# Editing a nanobody against a Pseudomonas isomerase

The target is 5-carboxymethyl-2-hydroxymuconate isomerase from Pseudomonas.

Target sequence: MPHCLIDCPQTLARRVGEQTLLAAVHDALDAFGLFKAGDIKVRLNTFEHYRCGAGADDFVHVVLSVLSGRSAEQRRRLASATVAALVALLPDVESLSMEVVEMPRETFVNRRQYLQKAGLSA

Starting nanobody, numbered sequentially along the chain: QLQLVESGGGLVQAGGSLRLSCTASGSTLYMGWFRQGPGKEREFVAVIMLDINALYYVDSVKGRFTISRDNAKNTLYLQMNSLKSEDTAVYYCAAVDEHNPGKVYWGKGTRVTVSS

Structure prediction before any mutation:
Amino acid sequence: MPHCLIDCPQTLARRVGEQTLLAAVHDALDAFGLFKAGDIKVRLNTFEHYRCGAGADDFVHVVLSVLSGRSAEQRRRLASATVAALVALLPDVESLSMEVVEMPRETFVNRRQYLQKAGLSA
Amino acid sequence: QLQLVESGGGLVQAGGSLRLSCTASGSTLYMGWFRQGPGKEREFVAVIMLDINALYYVDSVKGRFTISRDNAKNTLYLQMNSLKSEDTAVYYCAAVDEHNPGKVYWGKGTRVTVSS
């Protein structure tokens, strides 16, 4: 159910390895123990064209979307664990950041919820 | 004030092997190897993420390099096999302090030269 998007320059992703970057972020989140095995979905979005700093400084920004109900402390600890993993891979990159955003439960629907409510409403 | 001391660099012929060592003066959360070739930016080579017991390698060294650690000695190793001329670089040990994960500490580097 958690959805994670990694944004970074294409050249940075190639230099580290796209699958290495995906795995490190996924594993940092998974090790936290808040999510069921296999629930974390991580994807990588790379940019060939961007402006950062004086021109083309590297960056990585991560957004994790989770259903509401986790405390601010839990969300901050998830973000801290992920940034620490990024620092380990990219110690020369200053612009490393992550945020954890909440999806309101009342506006979230997945396949299971849809099928249950459709059956009850019919 | 975490200190890192590397050793084991040198001159080796292509296809040869070297073992690099890095000793840390205190507890670390992550330790890894990075390298800077002539005229290039410093690049990721391999890292151990000790809190989750995970190992990561850059694609170009997978199957040839092995990162490992002796926890009792606070020592990180890089076993480099099947060395290629493009592996020529200064190799740096880096670590993240367990109590301040925003700080990265670097060793002085050890030079590896691979000749044909």
């Amino acid at each position: 159910m958690p959805h994670c998007l990694i944004d970074c320059p294409q050249t940075l992703a190639r230099r580290v390895g796209e699958q290495t970057l995906l795995a490190a972020v996924h594993d940092a989140l998974d090790a936290f123990g808040l999510f069921k095995a296999g629930d974390i979905k991580v994807r990588l979005n790379t940019f060939e064209h961007y402006r950062c700093g004086a021109g083309a400084d590297d960056f990585v920004h991560v957004v994790l979307s989770v259903l509401s109900g986790r405390s601010a402390e839990q969300r901050r600890r998830l973000a801290s664990a992920t940034v620490a993993a990024l620092v380990a891979l990219l110690p020369d990159v200053e612009s490393l950041s992550m945020e954890v955003v909440e999806m309101p439960r009342e506006t979230f629907v997945n396949r299971r919820q849809y099928l249950q409510k459709a059956g009850l409403s019919a | 004030q975490l200190q890192l001391v590397e050793s084991g660099g040198g001159l080796v012929q292509a296809g040869g092997s070297l073992r690099l060592s890095c000793t840390a003066s205190g507890s670390t959360l992550y330790m890894g190897w990075f390298r800077q070739g002539p005229g290039k930016e410093r690049e990721f080579v391999a890292v151990i993420m000790l809190d989750i017991n995970a190992l990561y390698y850059v694609d170009s060294v997978k199957g040839r390099f092995t990162i490992s650690r002796d926890n009792a000695k606070n020592t990180l190793y890089l076993q480099m096999n099947s060395l290629k001329s493009e592996d020529t670089a200064v190799y740096y040990c880096a670590a993240v302090d367990e109590h301040n994960p925003g700080k990265v500490y670097w060793g002085k580097g050890t030079r590896v030269t691979v000749s044909s």

None of these binders has been made or assayed, so every structure and outcome is a computed prediction.

## 1. L29V+I52Q

The starting design is our first reference. Its L29 makes no consistent contact, while I52 rests against target D27 and A31. Put simply, the pair is predicted to make the binder stick far less tightly. No reliable complex emerges. A polar amide may suit the spot beside target A31 poorly, but either edit could be responsible.

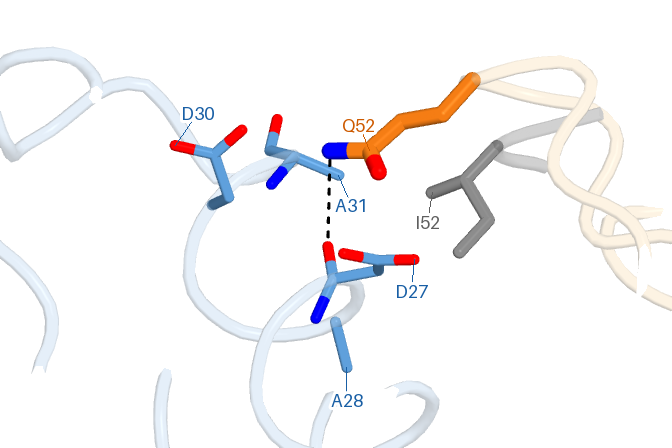
I52Q, with the old side chain gray, the new one orange, and target D27, A28, D30 and A31 blue. Dashes in these pictures mark polar contacts in a single prediction; the text counts only contacts that most of the models share.

## 2. V47T+I52L

Binder V47 only grazes target A88 and L89, and I52 meets target D27 and A31. In the model, these edits appear to compromise binding severely. The nanobody has no convincing placement, although both side chains keep roughly their size. Polarity at 47 or branching at 52 may matter.

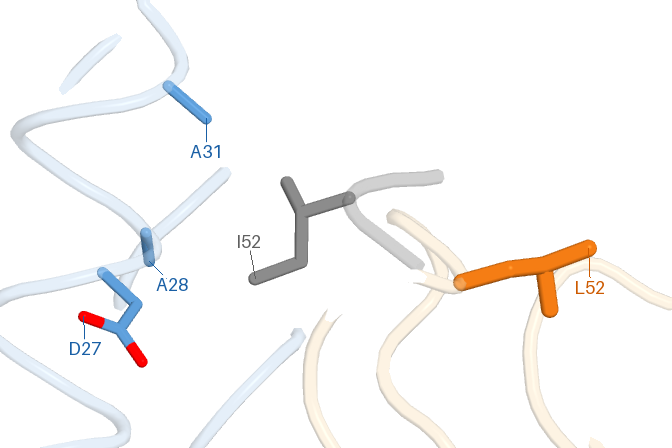
I52L, laid onto the reference pose beside target D27, A28 and A31.

## 3. V47N+Y56I

Binder V47 makes only glancing contact, whereas Y56 lies across target T20, A23 and A24 and hydrogen-bonds to D27. In this candidate, predicted recognition of the target is far poorer. There is no trustworthy structure to inspect, but isoleucine cannot make that hydrogen bond, and asparagine would bring an amide near nonpolar target residues.

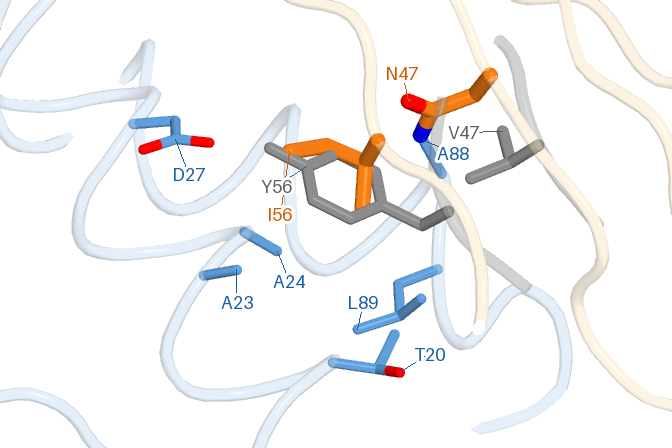
Y56I and V47N with target T20, A23, A24, D27, A88 and L89.

## 4. I52V

This edit trims one carbon from binder I52, which spans target D27 and A31. The candidate shows reduced binding in the prediction. Valine keeps target A31 but loses D27, and binder F44 slips off target V16. The reach of isoleucine seems useful here.

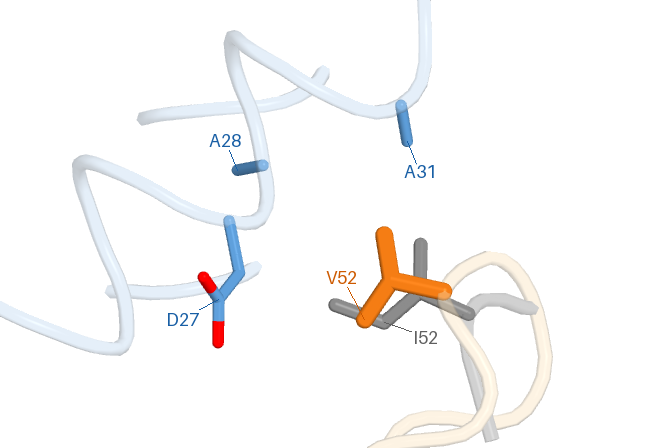
I52V beside target D27, A28 and A31.

## 5. Y30Q+Y56D

Binder Y30 sits against target A84 and A88, and Y56 covers the target helix from T20 to D27. Relative to the reference, the candidate is expected to bind far worse. Its position on the target is uncertain. Two aromatic rings are gone, and the new carboxylate could also repel target D27.

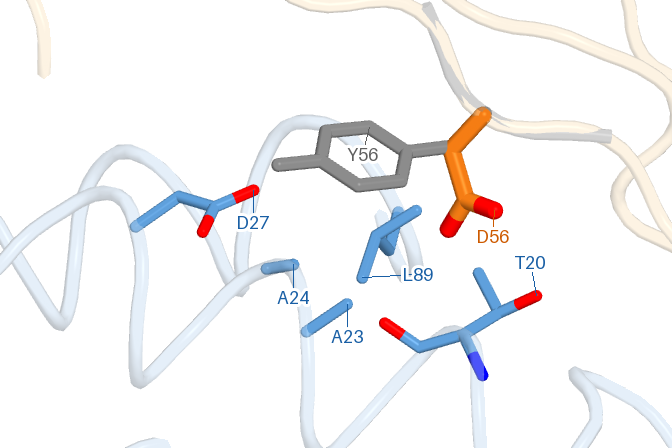
Y56D, superposed on the reference pose with target T20, A23, A24, D27 and L89.

## 6. I52L+Y56L

Binder I52 and Y56 both meet target D27, one by packing and the other by a hydrogen bond. Put simply, the two leucines greatly loosen the predicted grip. No dependable arrangement is found, which suggests that hydrophobicity alone is insufficient at one or both positions.

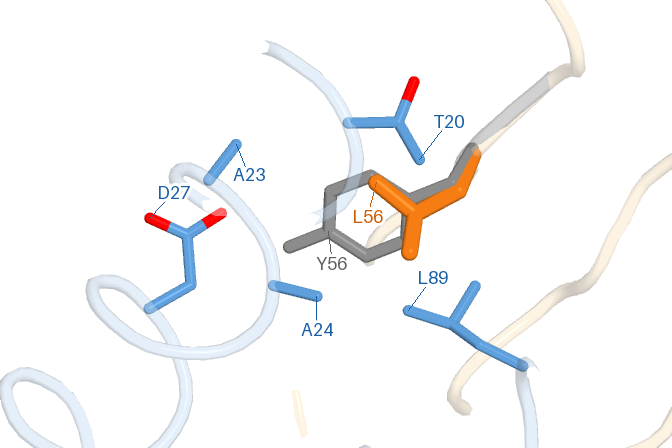
Y56L, laid onto the reference pose near target T20, A23, A24, D27 and L89.

## 7. Y56W

A larger ring replaces binder Y56, which contacts target T20, A23, A24 and D27. In the model, the edit appears about neutral, so the reference stays. Tryptophan keeps the hydrogen bond to target D27 and the contact with A24, trading T20 and A23 for A85 and L89. Binder Y30 gains a hydrogen bond to the backbone of target V87, while binder E41 loses its salt bridge to target R15. Gains and losses plausibly cancel.

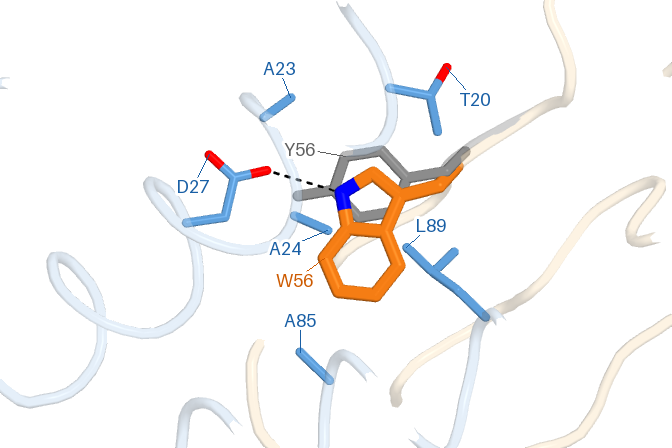
Y56W among target T20, A23, A24, D27, A85 and L89.

## 8. Y30I+V47L

Binder Y30 leans on target A84 and A88, and V47 just brushes target A88 and L89. In this candidate, computed recognition is poorer. L47 now packs against both its partners, while I30 retains only target A88. Those contacts do not clearly explain the decline or assign it to either edit.

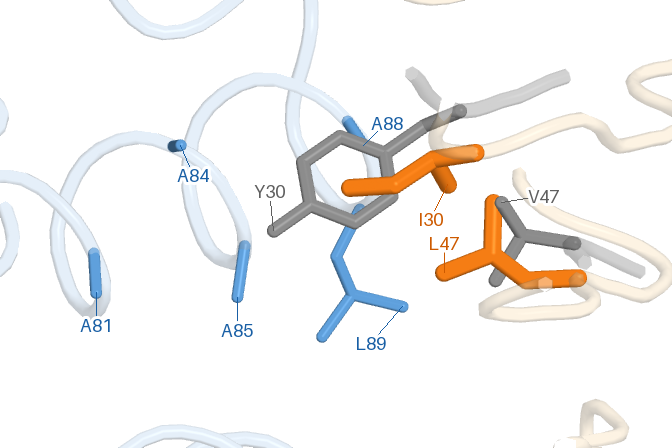
Y30I and V47L with target A81, A84, A85, A88 and L89.

## 9. Y30K+Y56H

Binder Y30 covers target A84 and A88, and Y56 supplies the hydrogen bond to target D27. The candidate shows sharply reduced predicted binding. It cannot be placed with confidence. Lysine may be ill suited to an alanine patch, and histidine may be too short to stand in for Y56.

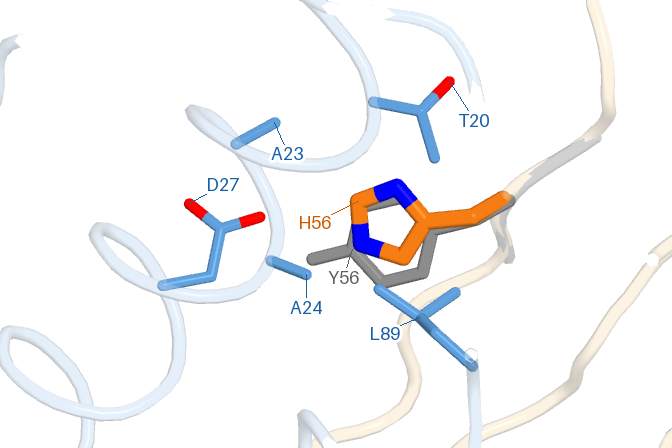
Y56H, superposed on the reference pose with target T20, A23, A24, D27 and L89.

## 10. L50V+A54K

Neither L50 nor A54 of the binder touches the target consistently. Relative to the reference, this candidate is predicted to bind better, and both edits carry forward. V50 still has no regular partner, but K54 now lies against target D27. A positive side chain beside an acid is a plausible source of the gain, although no salt bridge is seen and the edits are not separated.

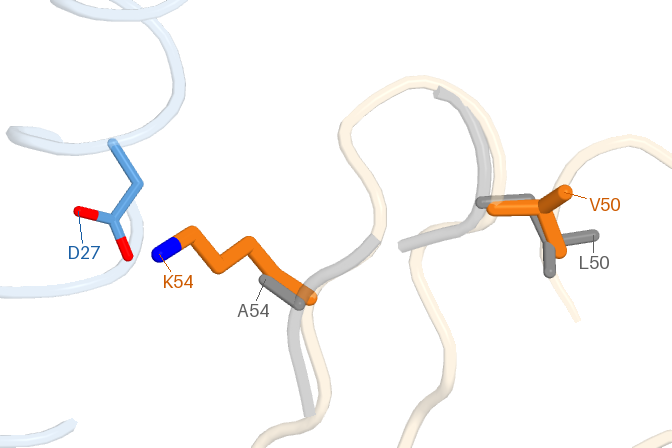
A54K and L50V, shown with target D27.

## 11. I52L+Y56R

In the new reference, I52 still meets target D27 and A31, and Y56 still spans target T20 to D27. Put simply, the modelled binder sticks far less tightly with these edits. No credible complex results. Arginine might have paired with target D27, but I52L, present in two earlier poor candidates, obscures its effect.

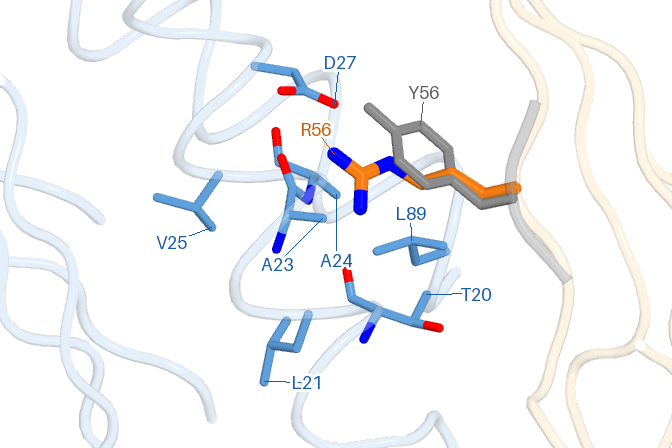
Y56R, laid onto the reference pose with target T20, L21, A23, A24, V25, D27 and L89.

## 12. Y56L

Binder Y56, with its contacts to target T20, A23, A24 and D27, now changes alone. In the calculation, leucine appears to compromise binding badly. It touches only target A24 and L89, the hydrogen bond disappears, and the nanobody shifts, losing the salt bridge from its R42 to target D92. A large ring bonded to target D27 probably helps set the whole orientation.

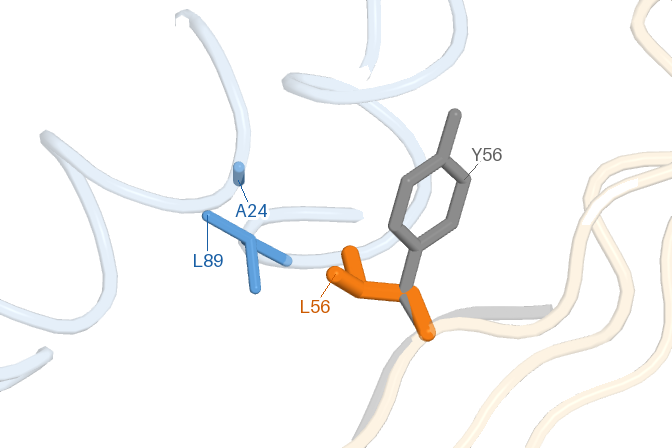
Y56L near target A24 and L89, with the old binder laid onto the new pose.

## 13. Y30F

This edit removes the hydroxyl from binder Y30, which rests on target A84 and A88. Predicted recognition is essentially intact, and the reference is kept. Phenylalanine contacts target V87 and A88, so the hydroxyl seems dispensable.

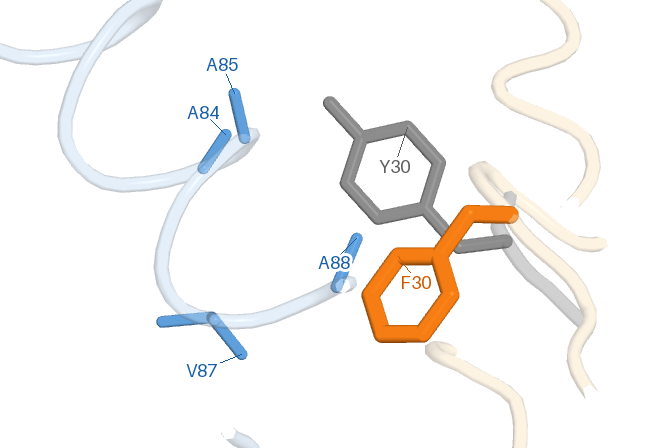
Y30F beside target A84, A85, V87 and A88.

## 14. Y56W

Tryptophan again replaces binder Y56 over target T20, A23, A24 and D27, this time alongside V50 and K54. The candidate shows improved computed binding and becomes the reference. W56 packs against target T20, A24 and D27 and keeps the hydrogen bond. Binder Y30, V96 and P101 gain target A85, A88 and A84 respectively, though binder E41 loses its salt bridge and M49 leaves target A85. Since the same edit is neutral in candidate 7, V50 or K54 probably influences how the ring settles.

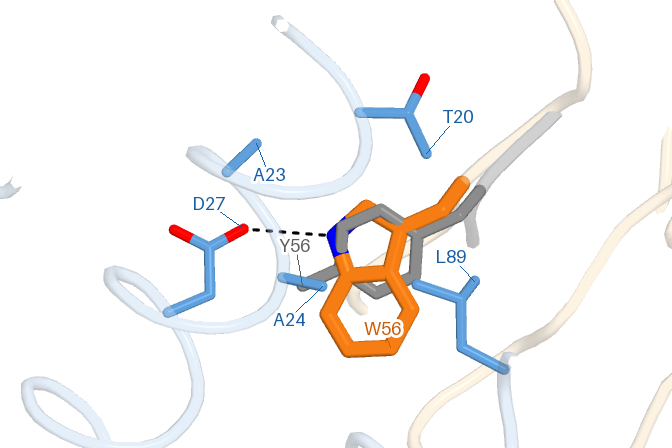
Y56W with target T20, A23, A24, D27 and L89.

## 15. I52A+K54M

Binder I52 now touches only target A31, and K54 lies against target D27. Relative to the reference, the pair is expected to bind much worse. A52 has no lasting contact, while M54 spreads over target D27, A28 and A31, and the new contacts of binder Y30, V96 and P101 vanish. Methionine apparently cannot make up for the missing isoleucine, the missing charge, or both.

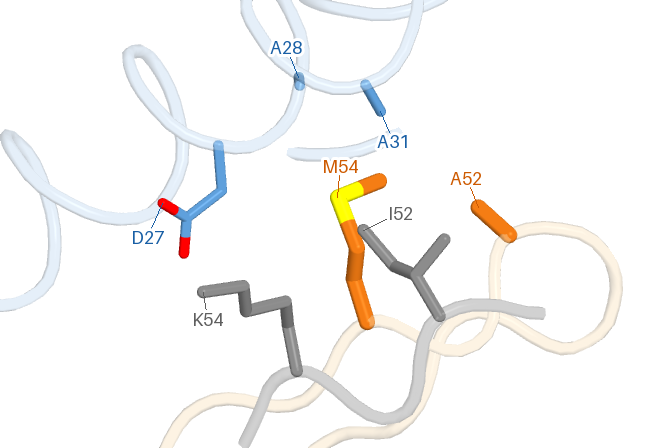
K54M and I52A beside target D27, A28 and A31.

## 16. Y30I+G102K

Binder Y30 covers target A84, A85 and A88, while G102 skims target V87. Put simply, these edits make the predicted hold much weaker. I30 keeps only target A88, K102 finds no steady partner, and binder V96 and P101 lose their packing. Both candidates with I30 fare poorly, hinting that a flat ring suits this patch better, though neither isolates the edit.

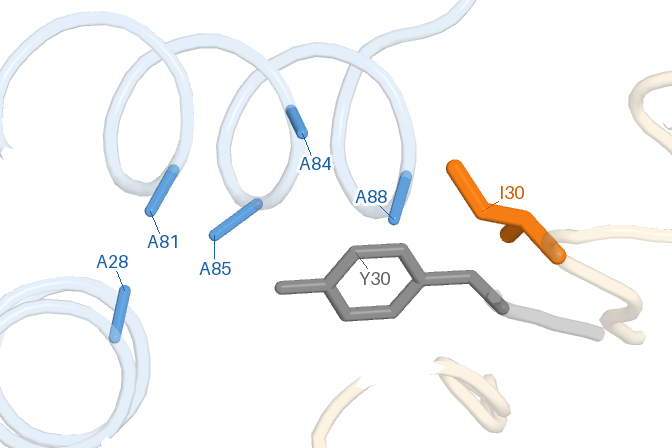
Y30I with target A28, A81, A84, A85 and A88.

## 17. V47P+V96W

Binder V47 and V96 both press on target A88. In the model, replacing them appears to damage binding heavily. No reliable placement remains. Proline could distort the framework strand, and tryptophan may be too bulky for the space against the target helix.

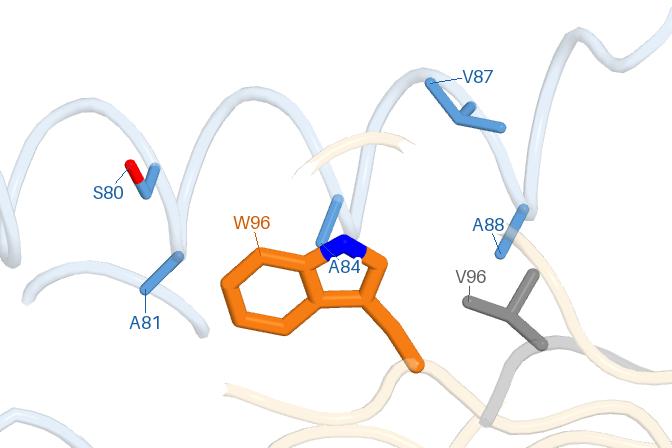
V96W near target S80, A81, A84, V87 and A88.

## 18. Y30W+V47L

Binder Y30 lies over target A84, A85 and A88, sharing the last with binder V47. In this candidate, predicted recognition is far poorer. The complex is too uncertain to read, but enlarging two side chains around the same alanine may overcrowd it.

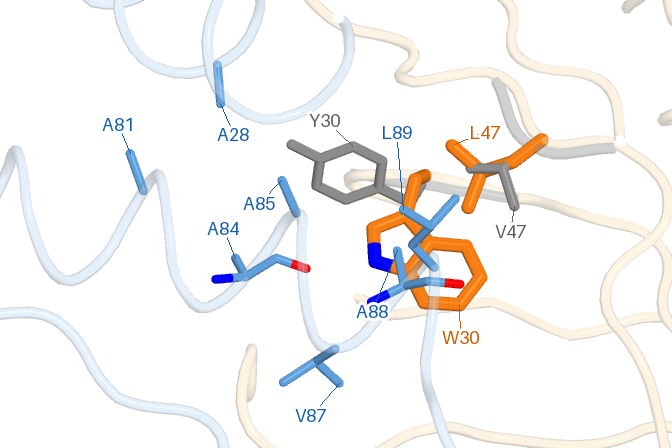
Y30W and V47L, laid onto the reference pose with target A28, A81, A84, A85, V87, A88 and L89.

## 19. Y30H+W56Y

Binder Y30 contacts target A84, A85 and A88, while W56 covers target T20 and A24 and bonds to D27. The candidate shows improved predicted binding and becomes the reference. H30 touches only target A88, Y56 resumes its original contacts, and binder M49 gains target A85, A88 and L89, perhaps because the smaller ring lets it settle closer. This design differs from candidate 10 only by Y30H, which points indirectly to histidine as the useful edit.

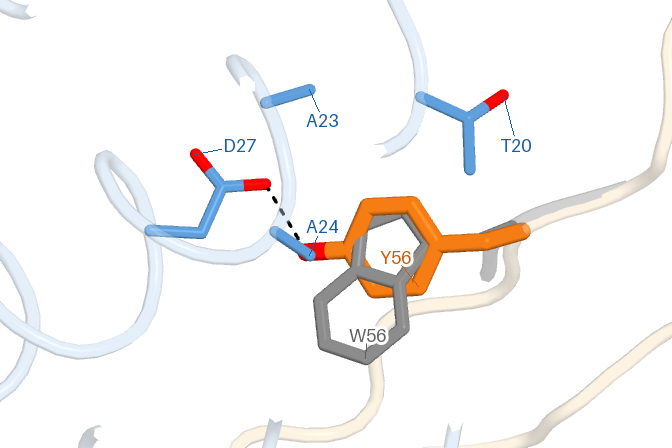
W56Y beside target T20, A23, A24 and D27.

## What this target wants from a binder

The best design is candidate 19, which carries Y30H+L50V+A54K and is predicted to bind far better than the start, with a confidently modelled interface.

Final sequence: QLQLVESGGGLVQAGGSLRLSCTASGSTLHMGWFRQGPGKEREFVAVIMVDINKLYYVDSVKGRFTISRDNAKNTLYLQMNSLKSEDTAVYYCAAVDEHNPGKVYWGKGTRVTVSS

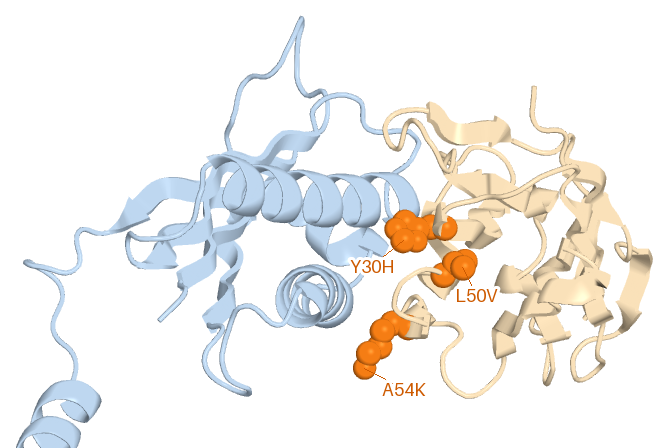
The whole final complex, with the target pale blue, the binder pale orange and side chains that differ from the start as orange spheres.

The predictions favor close packing over two alanine-rich target helices, with polar help around target D27. On the first helix, binder position 56 wants a large aromatic that can hydrogen-bond to that aspartate, meaning tyrosine or tryptophan. Position 52 does best as isoleucine, and lysine at 54 is favored in company with V50.

On the second helix, target A84 to L89 meets binder H30, V47, M49, V96 and P101. The predictions favor a modest ring at 30, with histidine apparently ahead of tyrosine and phenylalanine, and keeping valine at 47 and 96, although those two change only in paired edits.

Unedited binder residues complete the site. F34, F44, V104 and W106 between them cover target V16, T20, L89 and P91, binder R42 forms a salt bridge with target D92, and binder Y57 makes a backbone hydrogen bond to target T20.

The clearest things to avoid are leucine at 56 and shortening I52. Paired edits also argue, less directly, against other small or charged residues at 56, leucine or glutamine at 52, nonaromatic residues at 30, and extra bulk around target A88.